# A nanobody against the RRM domain of mitochondrial escape protein 2

The target is the RRM domain of mitochondrial escape protein 2 from *Coccidioides immitis*.

Target sequence: SRIKVEFLPTSPGASSVELTPELLYSLSRRYGKLADIIPQPSDSKIQPRYALLDFTRPSYAVIAKNCLHGYKVSASEGGGSAGTLLKLSYERK

Starting nanobody, numbered sequentially rather than by an antibody scheme: QLQLVESGGGLVQAGGSMRLSCAASRNVEDFPLGWHRQAPGKQRELVAKIFMGWIDYADSVKGRFTISRDNTKNTVYLQMNSLKVEDTAVYYCAAYDFDTQREYWGQGTQVTVSS

Structure prediction before any mutation:
Amino acid sequence: SRIKVEFLPTSPGASSVELTPELLYSLSRRYGKLADIIPQPSDSKIQPRYALLDFTRPSYAVIAKNCLHGYKVSASEGGGSAGTLLKLSYERK
Amino acid sequence: QLQLVESGGGLVQAGGSMRLSCAASRNVEDFPLGWHRQAPGKQRELVAKIFMGWIDYADSVKGRFTISRDNTKNTVYLQMNSLKVEDTAVYYCAAYDFDTQREYWGQGTQVTVSS
Repeated sequence: SRIKVEFLPTSPGASSVELTPELLYSLSRRYGKLADIIPQPSDSKIQPRYALLDFTRPSYAVIAKNCLHGYKVSASEGGGSAGTLLKLSYERK
Repeated sequence: QLQLVESGGGLVQAGGSMRLSCAASRNVEDFPLGWHRQAPGKQRELVAKIFMGWIDYADSVKGRFTISRDNTKNTVYLQMNSLKVEDTAVYYCAAYDFDTQREYWGQGTQVTVSS
């Protein structure tokens, strides 16, 4: 029941802001109960930055992906100088 | 509501170790939890926070302090090693409730580091 959330820029060449776990929780909790939010390892150089959402049931992950994939977090909402596009995909645990 | 009770503070020699505990009156699995401290005459500052798989520390305590939690006991811990006189402060446990948008604070526990 794991979703990978990638933090993409809203336009080519733009920067994006990695969302805080608190904001990710706020956006995701309405789709079902979360078991965990797991950050990308601090020493990872993989881009784009990402986080993992662990839902307690597979159906919650399906709902979250369908509803939250493609969501644009405004600069003011995300606490940064630029907006962020969320790309959600299923992840093996 | 939610009650938080800190324990484990006291007097310790510089270079020593101390573990603080914060017991919550109910399940806080989905609450951001943290330790803050306030030295005399200074503003309260965040020391460490834990929320699910995310942990963060103030620069001044990185490598010396470790936050952890035991959800079965509704308890959050702060292990403090290599203590310095500048770590002397009242340490507060805090939790944030997303449902009510309220912050909850414990009464604080005094940590005094003597040279």

All structures and binding effects described here are computed, not measured.

## Around target E22 and Y25

The first mutant is D30F+F51L. In the binder's CDR1 loop, D30 lies against target Y25, hydrogen-bonds to it and forms a salt bridge with target K33. In CDR2, F51 rests on target P21, E22 and Y25. Predicted binding is weaker, so the starting design remains the incumbent, the best so far and the parent of the next mutant. No reliable bound structure emerges to explain the loss.

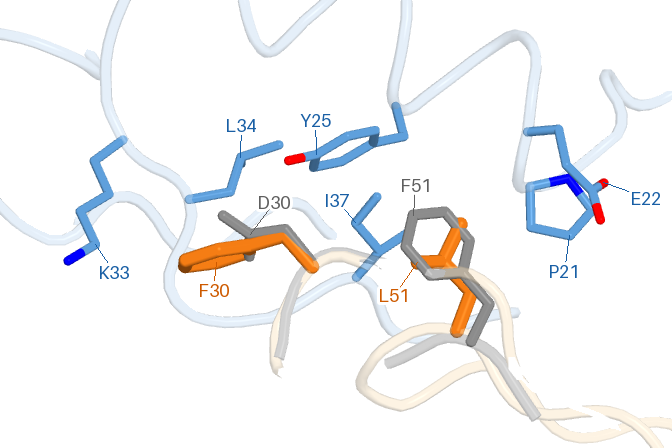
Binder D30F+F51L near target P21, E22, Y25 and K33, with old side chains in gray, new ones in orange and target residues in blue. The close-ups each come from a single predicted structure, whose polar contacts are dashed; the description keeps to bonds found in a majority of the models.

F51L alone changes the same ring over target P21, E22 and Y25 while leaving binder D30 in place. Again the prediction is for weaker binding. Leucine keeps target P21 and Y25 but loses E22. Elsewhere, binder F98 gains contact with target S26, and binder W54 loses its hydrogen bond to the target I37 backbone. Leucine probably covers this helical surface less well than a flat ring.

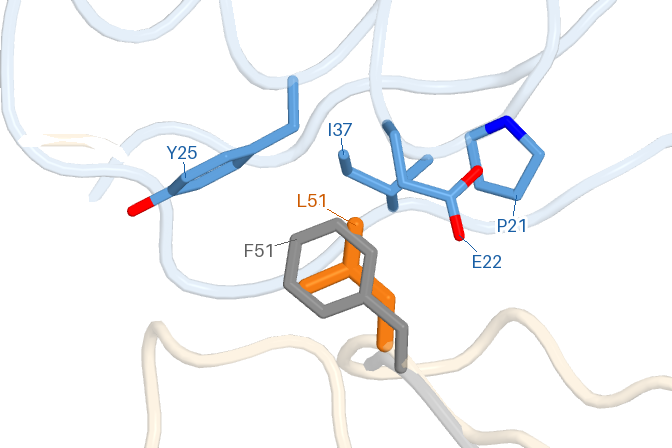
Binder F51L beside target P21, E22, Y25 and I37.

K49H+M52D replaces a lysine that pairs with target E22 and a methionine lying across target Y25, L34, D36 and I37. Predicted binding is much weaker, and the binder's placement is uncertain. Losing a salt bridge and bringing a negative charge near target D36 are both plausible costs.

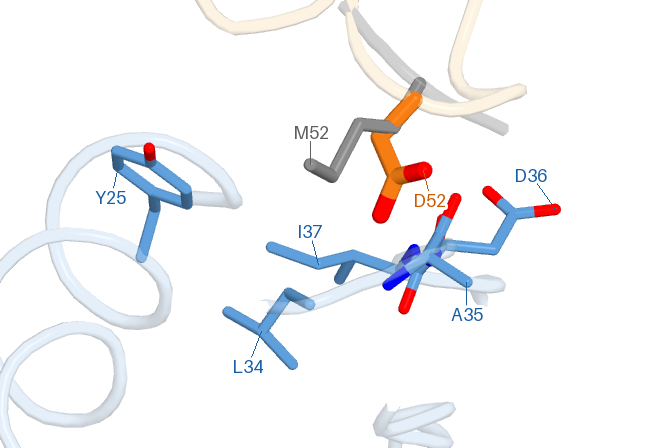
Binder M52D, overlaid on the incumbent's pose, near target Y25, L34, D36 and I37.

F98Y adds a hydroxyl to the CDR3 ring that contacts target E22 and Y25. The mutant is predicted to bind more weakly. Its contacts cannot be assigned, but the hydroxyl may be hard to accommodate, since a buried polar group needs both room and a partner.

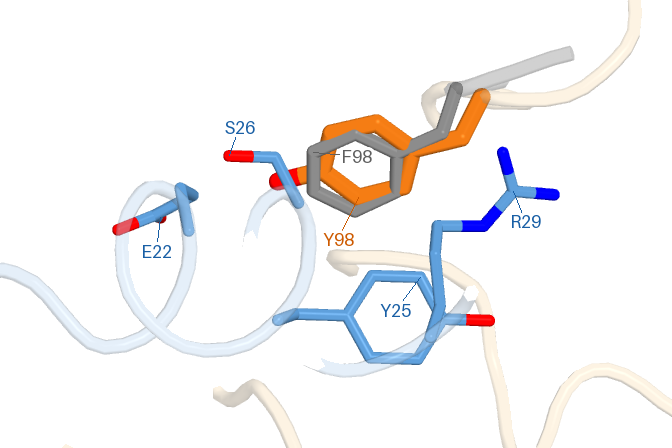
Binder F98Y beside target E22, Y25, S26 and R29.

D30W+D99Q removes two binder carboxylates: D30, which meets target Y25 and K33, and D99, which forms a salt bridge with target R29. Much weaker predicted binding follows, without a dependable model of the complex. The loss of charge pairing or the bulk of tryptophan could be responsible.

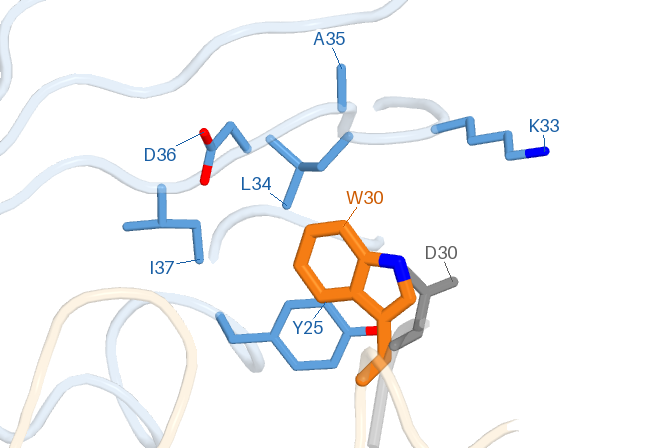
Binder D30W near target Y25, K33 and L34.

F51M+G53E alters the ring on target P21, E22 and Y25 together with a glycine whose backbone hydrogen-bonds to target D36 and to the backbone of I37. Binding is predicted to be far weaker. The geometry is unresolved, though glutamate might repel target D36, and flexible methionine might be a poor substitute for a rigid ring.

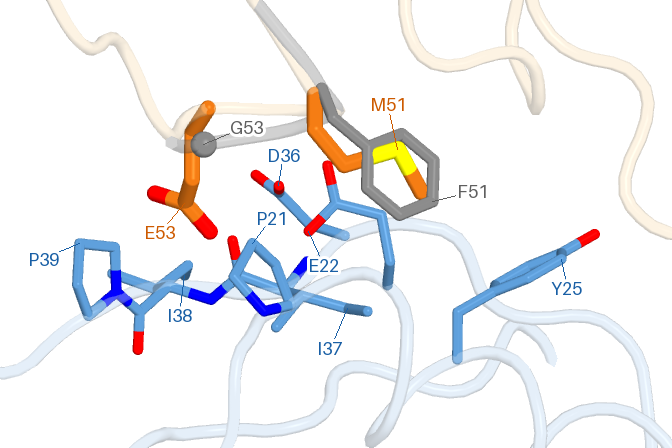
Binder F51M+G53E, overlaid on the incumbent's pose, near target P21, E22, Y25, D36 and I37.

D30I+P32N falls within CDR1, where D30 engages target Y25 and K33 and P32 only grazes target E22. Predicted binding weakens sharply. There are no trustworthy contacts to interpret, but replacing proline may loosen the loop just as its polar links to the target are removed.

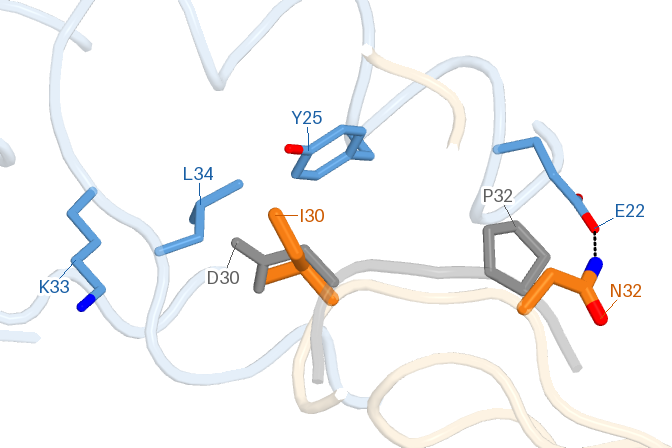
Binder D30I+P32N beside target E22, Y25, K33 and L34.

F51R puts a positive charge in place of the ring against target P21, E22 and Y25. The result is much weaker predicted binding, with no settled pose. Although target E22 is acidic, this spot seems to call for a nonpolar surface more than an opposite charge.

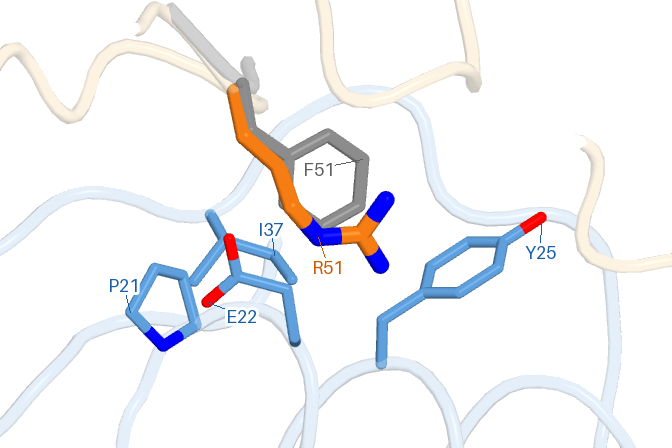
Binder F51R, overlaid on the incumbent's pose, beside target P21, E22 and Y25.

## Along the target segment from K33 to P39

W54L+F98Y changes two binder aromatics. W54, in CDR2, touches target P21, I37 and P39 and hydrogen-bonds to the I37 backbone, while F98 touches target E22 and Y25. Predicted binding is far weaker, and the complex is poorly defined. Because F98Y alone costs less, W54L probably adds to the loss, as leucine has neither the breadth of tryptophan nor its ring NH.

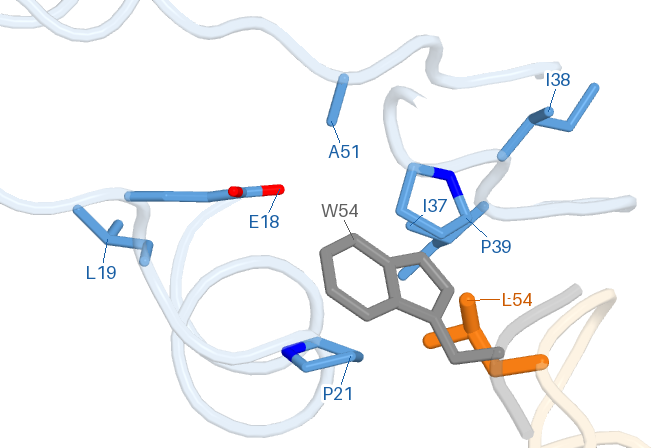
Binder W54L among target L19, P21, I37 and P39.

D30F+M52F replaces the aspartate at target Y25 and K33 and the methionine over target Y25, L34, D36 and I37. Predicted binding is much stronger, and this mutant becomes the incumbent. Binder F30 lies against target Y25 and K33, while F52 keeps the methionine's partners and adds target A35. Binder P32 now rests on target E22, and binder W54 reaches target L19 and T20 but gives up its hydrogen bond to I37.

The new rings plausibly bury enough surface around target Y25 to outweigh the lost polar bonds. Even a lysine offers a hydrocarbon stem for a ring to lean on. Neither mutation is tested alone, so the gain belongs to the pair.

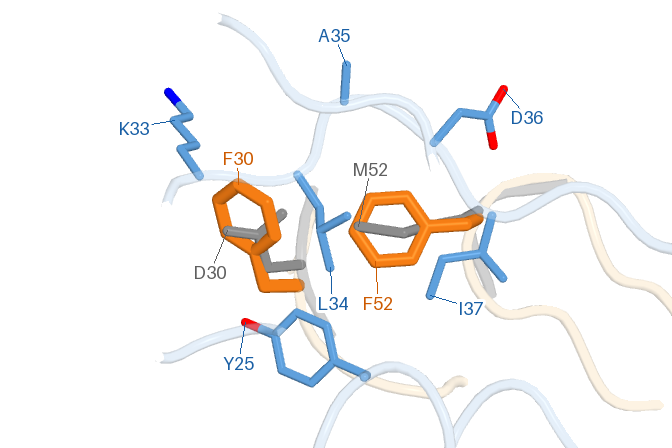
Binder D30F+M52F beside target Y25, K33, L34, A35, D36 and I37.

On this background, G53L+F98N changes the glycine bonded to target D36 and I37 and the ring on target E22 and Y25. Computed binding is much weaker than the incumbent's, and no convincing pose is found. Leucine may crowd the backbone pairing, or the small, polar asparagine may leave the target helix uncovered.

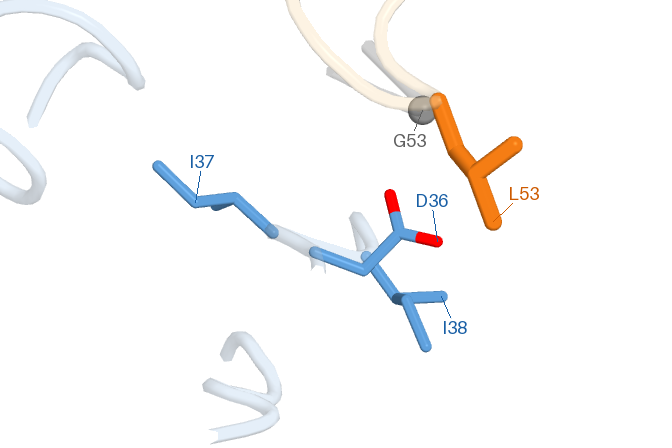
Binder G53L beside target D36, I37 and I38.

G53S gives a small polar side chain to that same glycine opposite target D36 and I37. Binding is predicted to be stronger, and G53S joins D30F+M52F in the incumbent. Serine preserves the backbone hydrogen bonds, adds a side-chain hydrogen bond to target D36 and touches target I38. It appears short enough to let the backbones stay paired while its hydroxyl finds a partner.

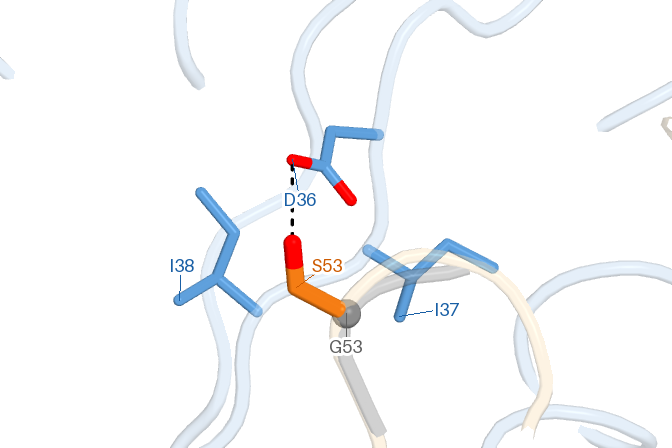
Binder G53S beside target D36, I37 and I38.

F30S+S53I shrinks the ring on target Y25 and K33 and enlarges the serine that engages target D36, I37 and I38. Predicted binding becomes far weaker. Binder S30 retains only target Y25. Binder I53 touches target I38 and P39 and keeps its backbone bond to D36, but the side-chain bond and the pairing with target I37 disappear.

Binder W54 regains its bond to target I37 but loses contacts that the incumbent makes with target P48 and A51. Binder P32 leaves target E22, and binder F98 reaches target S26. These shifts suggest that branched isoleucine displaces CDR2, although the missing ring may also matter.

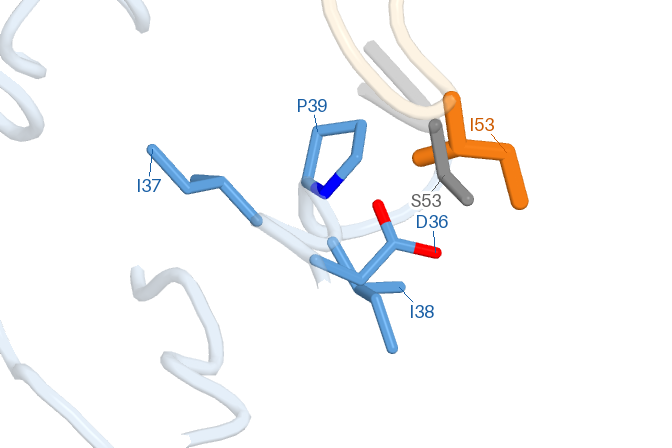
Binder S53I along target D36, I37, I38 and P39.

## Between the target's helix and strand

F51Y adds a hydroxyl to the ring facing target P21, E22 and Y25. The mutant is expected to bind much more weakly. Tyrosine keeps the same partners, so its own contacts do not explain the loss. However, binder P32 loses target E22, and binder W54 loses target T20 and P48. Making room for the hydroxyl may unseat these neighbours.

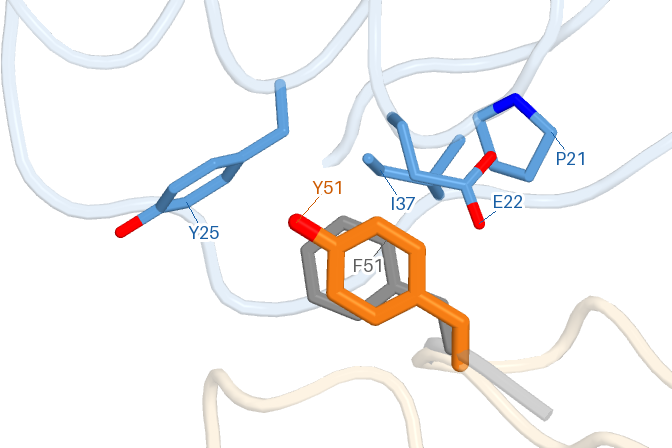
Binder F51Y beside target P21, E22, Y25 and I37.

F52W enlarges the ring spanning target Y25 and L34 through I37. Weaker binding is predicted. Tryptophan touches the same target residues, but binder F30 no longer contacts target K33. The larger ring may interfere with its neighbour while reaching nothing new.

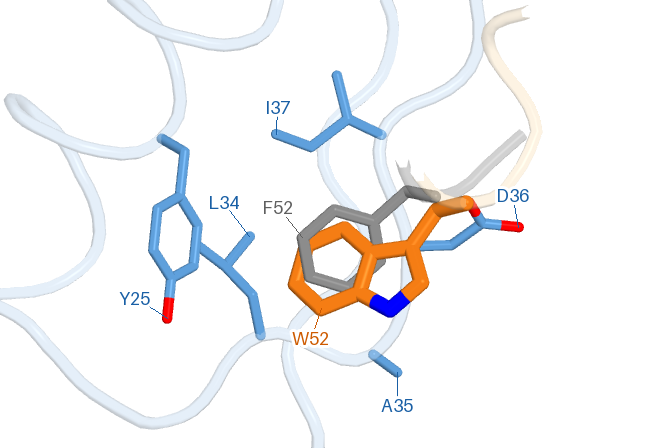
Binder F52W beside target Y25, L34, A35, D36 and I37.

F30L+P32A trims two CDR1 residues, F30 on target Y25 and K33 and P32 on target E22. Predicted binding is weaker than the incumbent's. Leucine merely brushes target Y25 and L34, and alanine makes no lasting contact. A new hydrogen bond from binder D99 to target Y25 apparently cannot make up for the reduced packing.

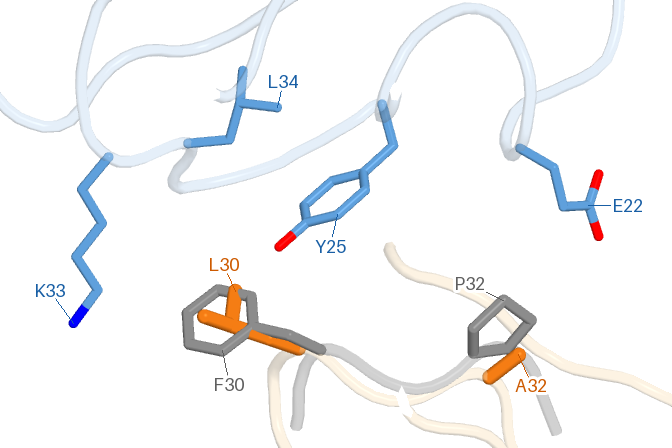
Binder F30L+P32A near target E22, Y25, K33 and L34.

W54T replaces the tryptophan that, in the incumbent, covers target T20, P21, I37, P39, P48 and A51. Modelled binding is weaker. Threonine reaches only target P21, and binder F52 loses target L34. A short side chain probably cannot bridge the helix, strands and loops that meet here.

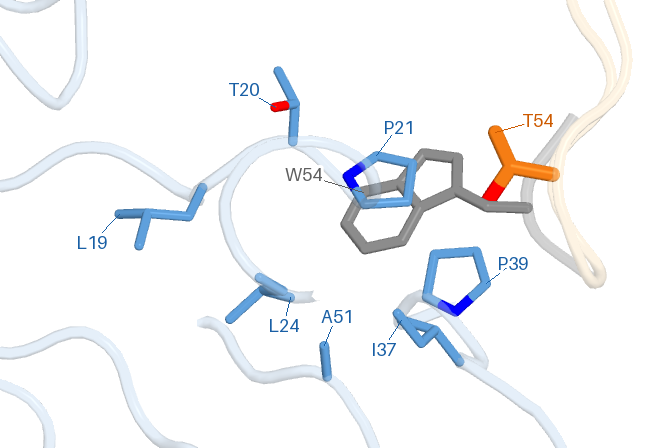
Binder W54T among target T20, P21, I37, P39 and A51.

F51Y+W54Y places tyrosine at the ring on target P21, E22 and Y25 and at the tryptophan around target P21, I37 and P39. The prediction is for much weaker binding, with no clear bound arrangement. F51Y alone already causes a large loss, so little can be inferred about W54Y.

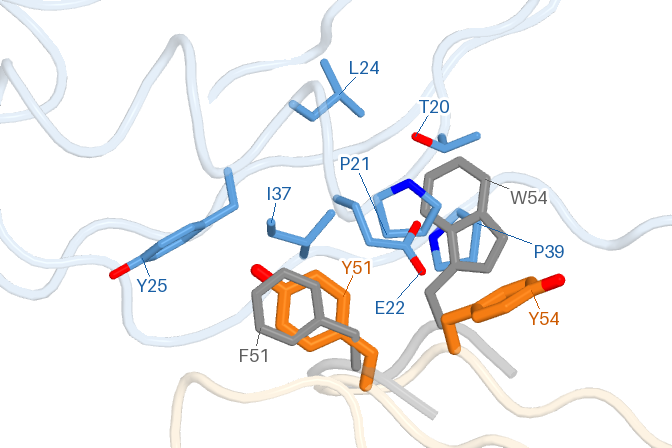
Binder F51Y+W54Y near target T20, P21, E22, Y25, I37 and P39.

F51R+S53A changes the phenylalanine on target P21, E22 and Y25 and removes the hydroxyl bonded to target D36. Predicted binding is far weaker, and the binder cannot be placed with confidence. Arginine is the likelier cause, given its effect in the starting design, but alanine's share is unknown.

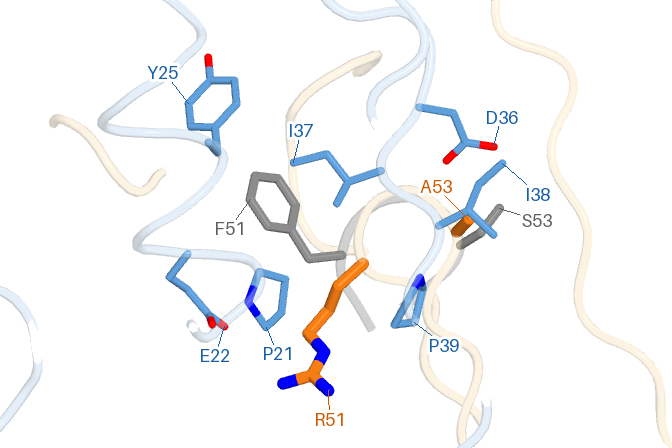
Binder F51R+S53A near target P21, E22, Y25, D36, I37 and I38.

## The interface as a whole

The best design overall is D30F+M52F+G53S, with much stronger predicted binding than the starting nanobody and a confidently modelled interface.

Final sequence: QLQLVESGGGLVQAGGSMRLSCAASRNVEFFPLGWHRQAPGKQRELVAKIFFSWIDYADSVKGRFTISRDNTKNTVYLQMNSLKVEDTAVYYCAAYDFDTQREYWGQGTQVTVSS

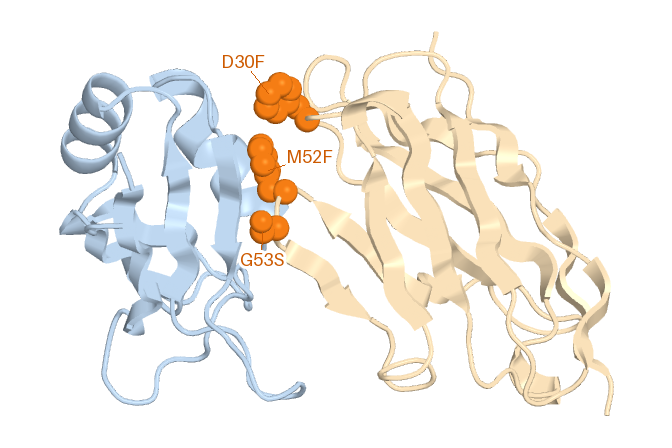
The final complex, with the target in pale blue, the binder in pale orange and the side chains changed by D30F+M52F+G53S as orange spheres.

The predictions favor a binder that surrounds target Y25 with nonpolar rings and pairs its backbone with the nearby strand. Phenylalanines at binder positions 30 and 52, favored as a pair, extend the packing along target K33 to I37. Binder position 51 prefers phenylalanine to leucine, and strongly prefers it to tyrosine or arginine. Position 98 likewise does better with phenylalanine than tyrosine.

At binder position 53, the models favor a small hydrogen-bonding side chain, serine, which engages target D36 while preserving the pairing with target I37. Position 54 suits a broad tryptophan between target P21 and P39. Binder P32 on target E22 and binder D99 paired with target R29 are reasonable to keep, though neither is tested alone.

The predictions argue against adding polarity to binder rings 51 and 98, enlarging 52 to tryptophan or shrinking 54. Less directly, since the evidence comes from double mutants, they also discourage negative charge near target D36 and bulky side chains at binder position 53.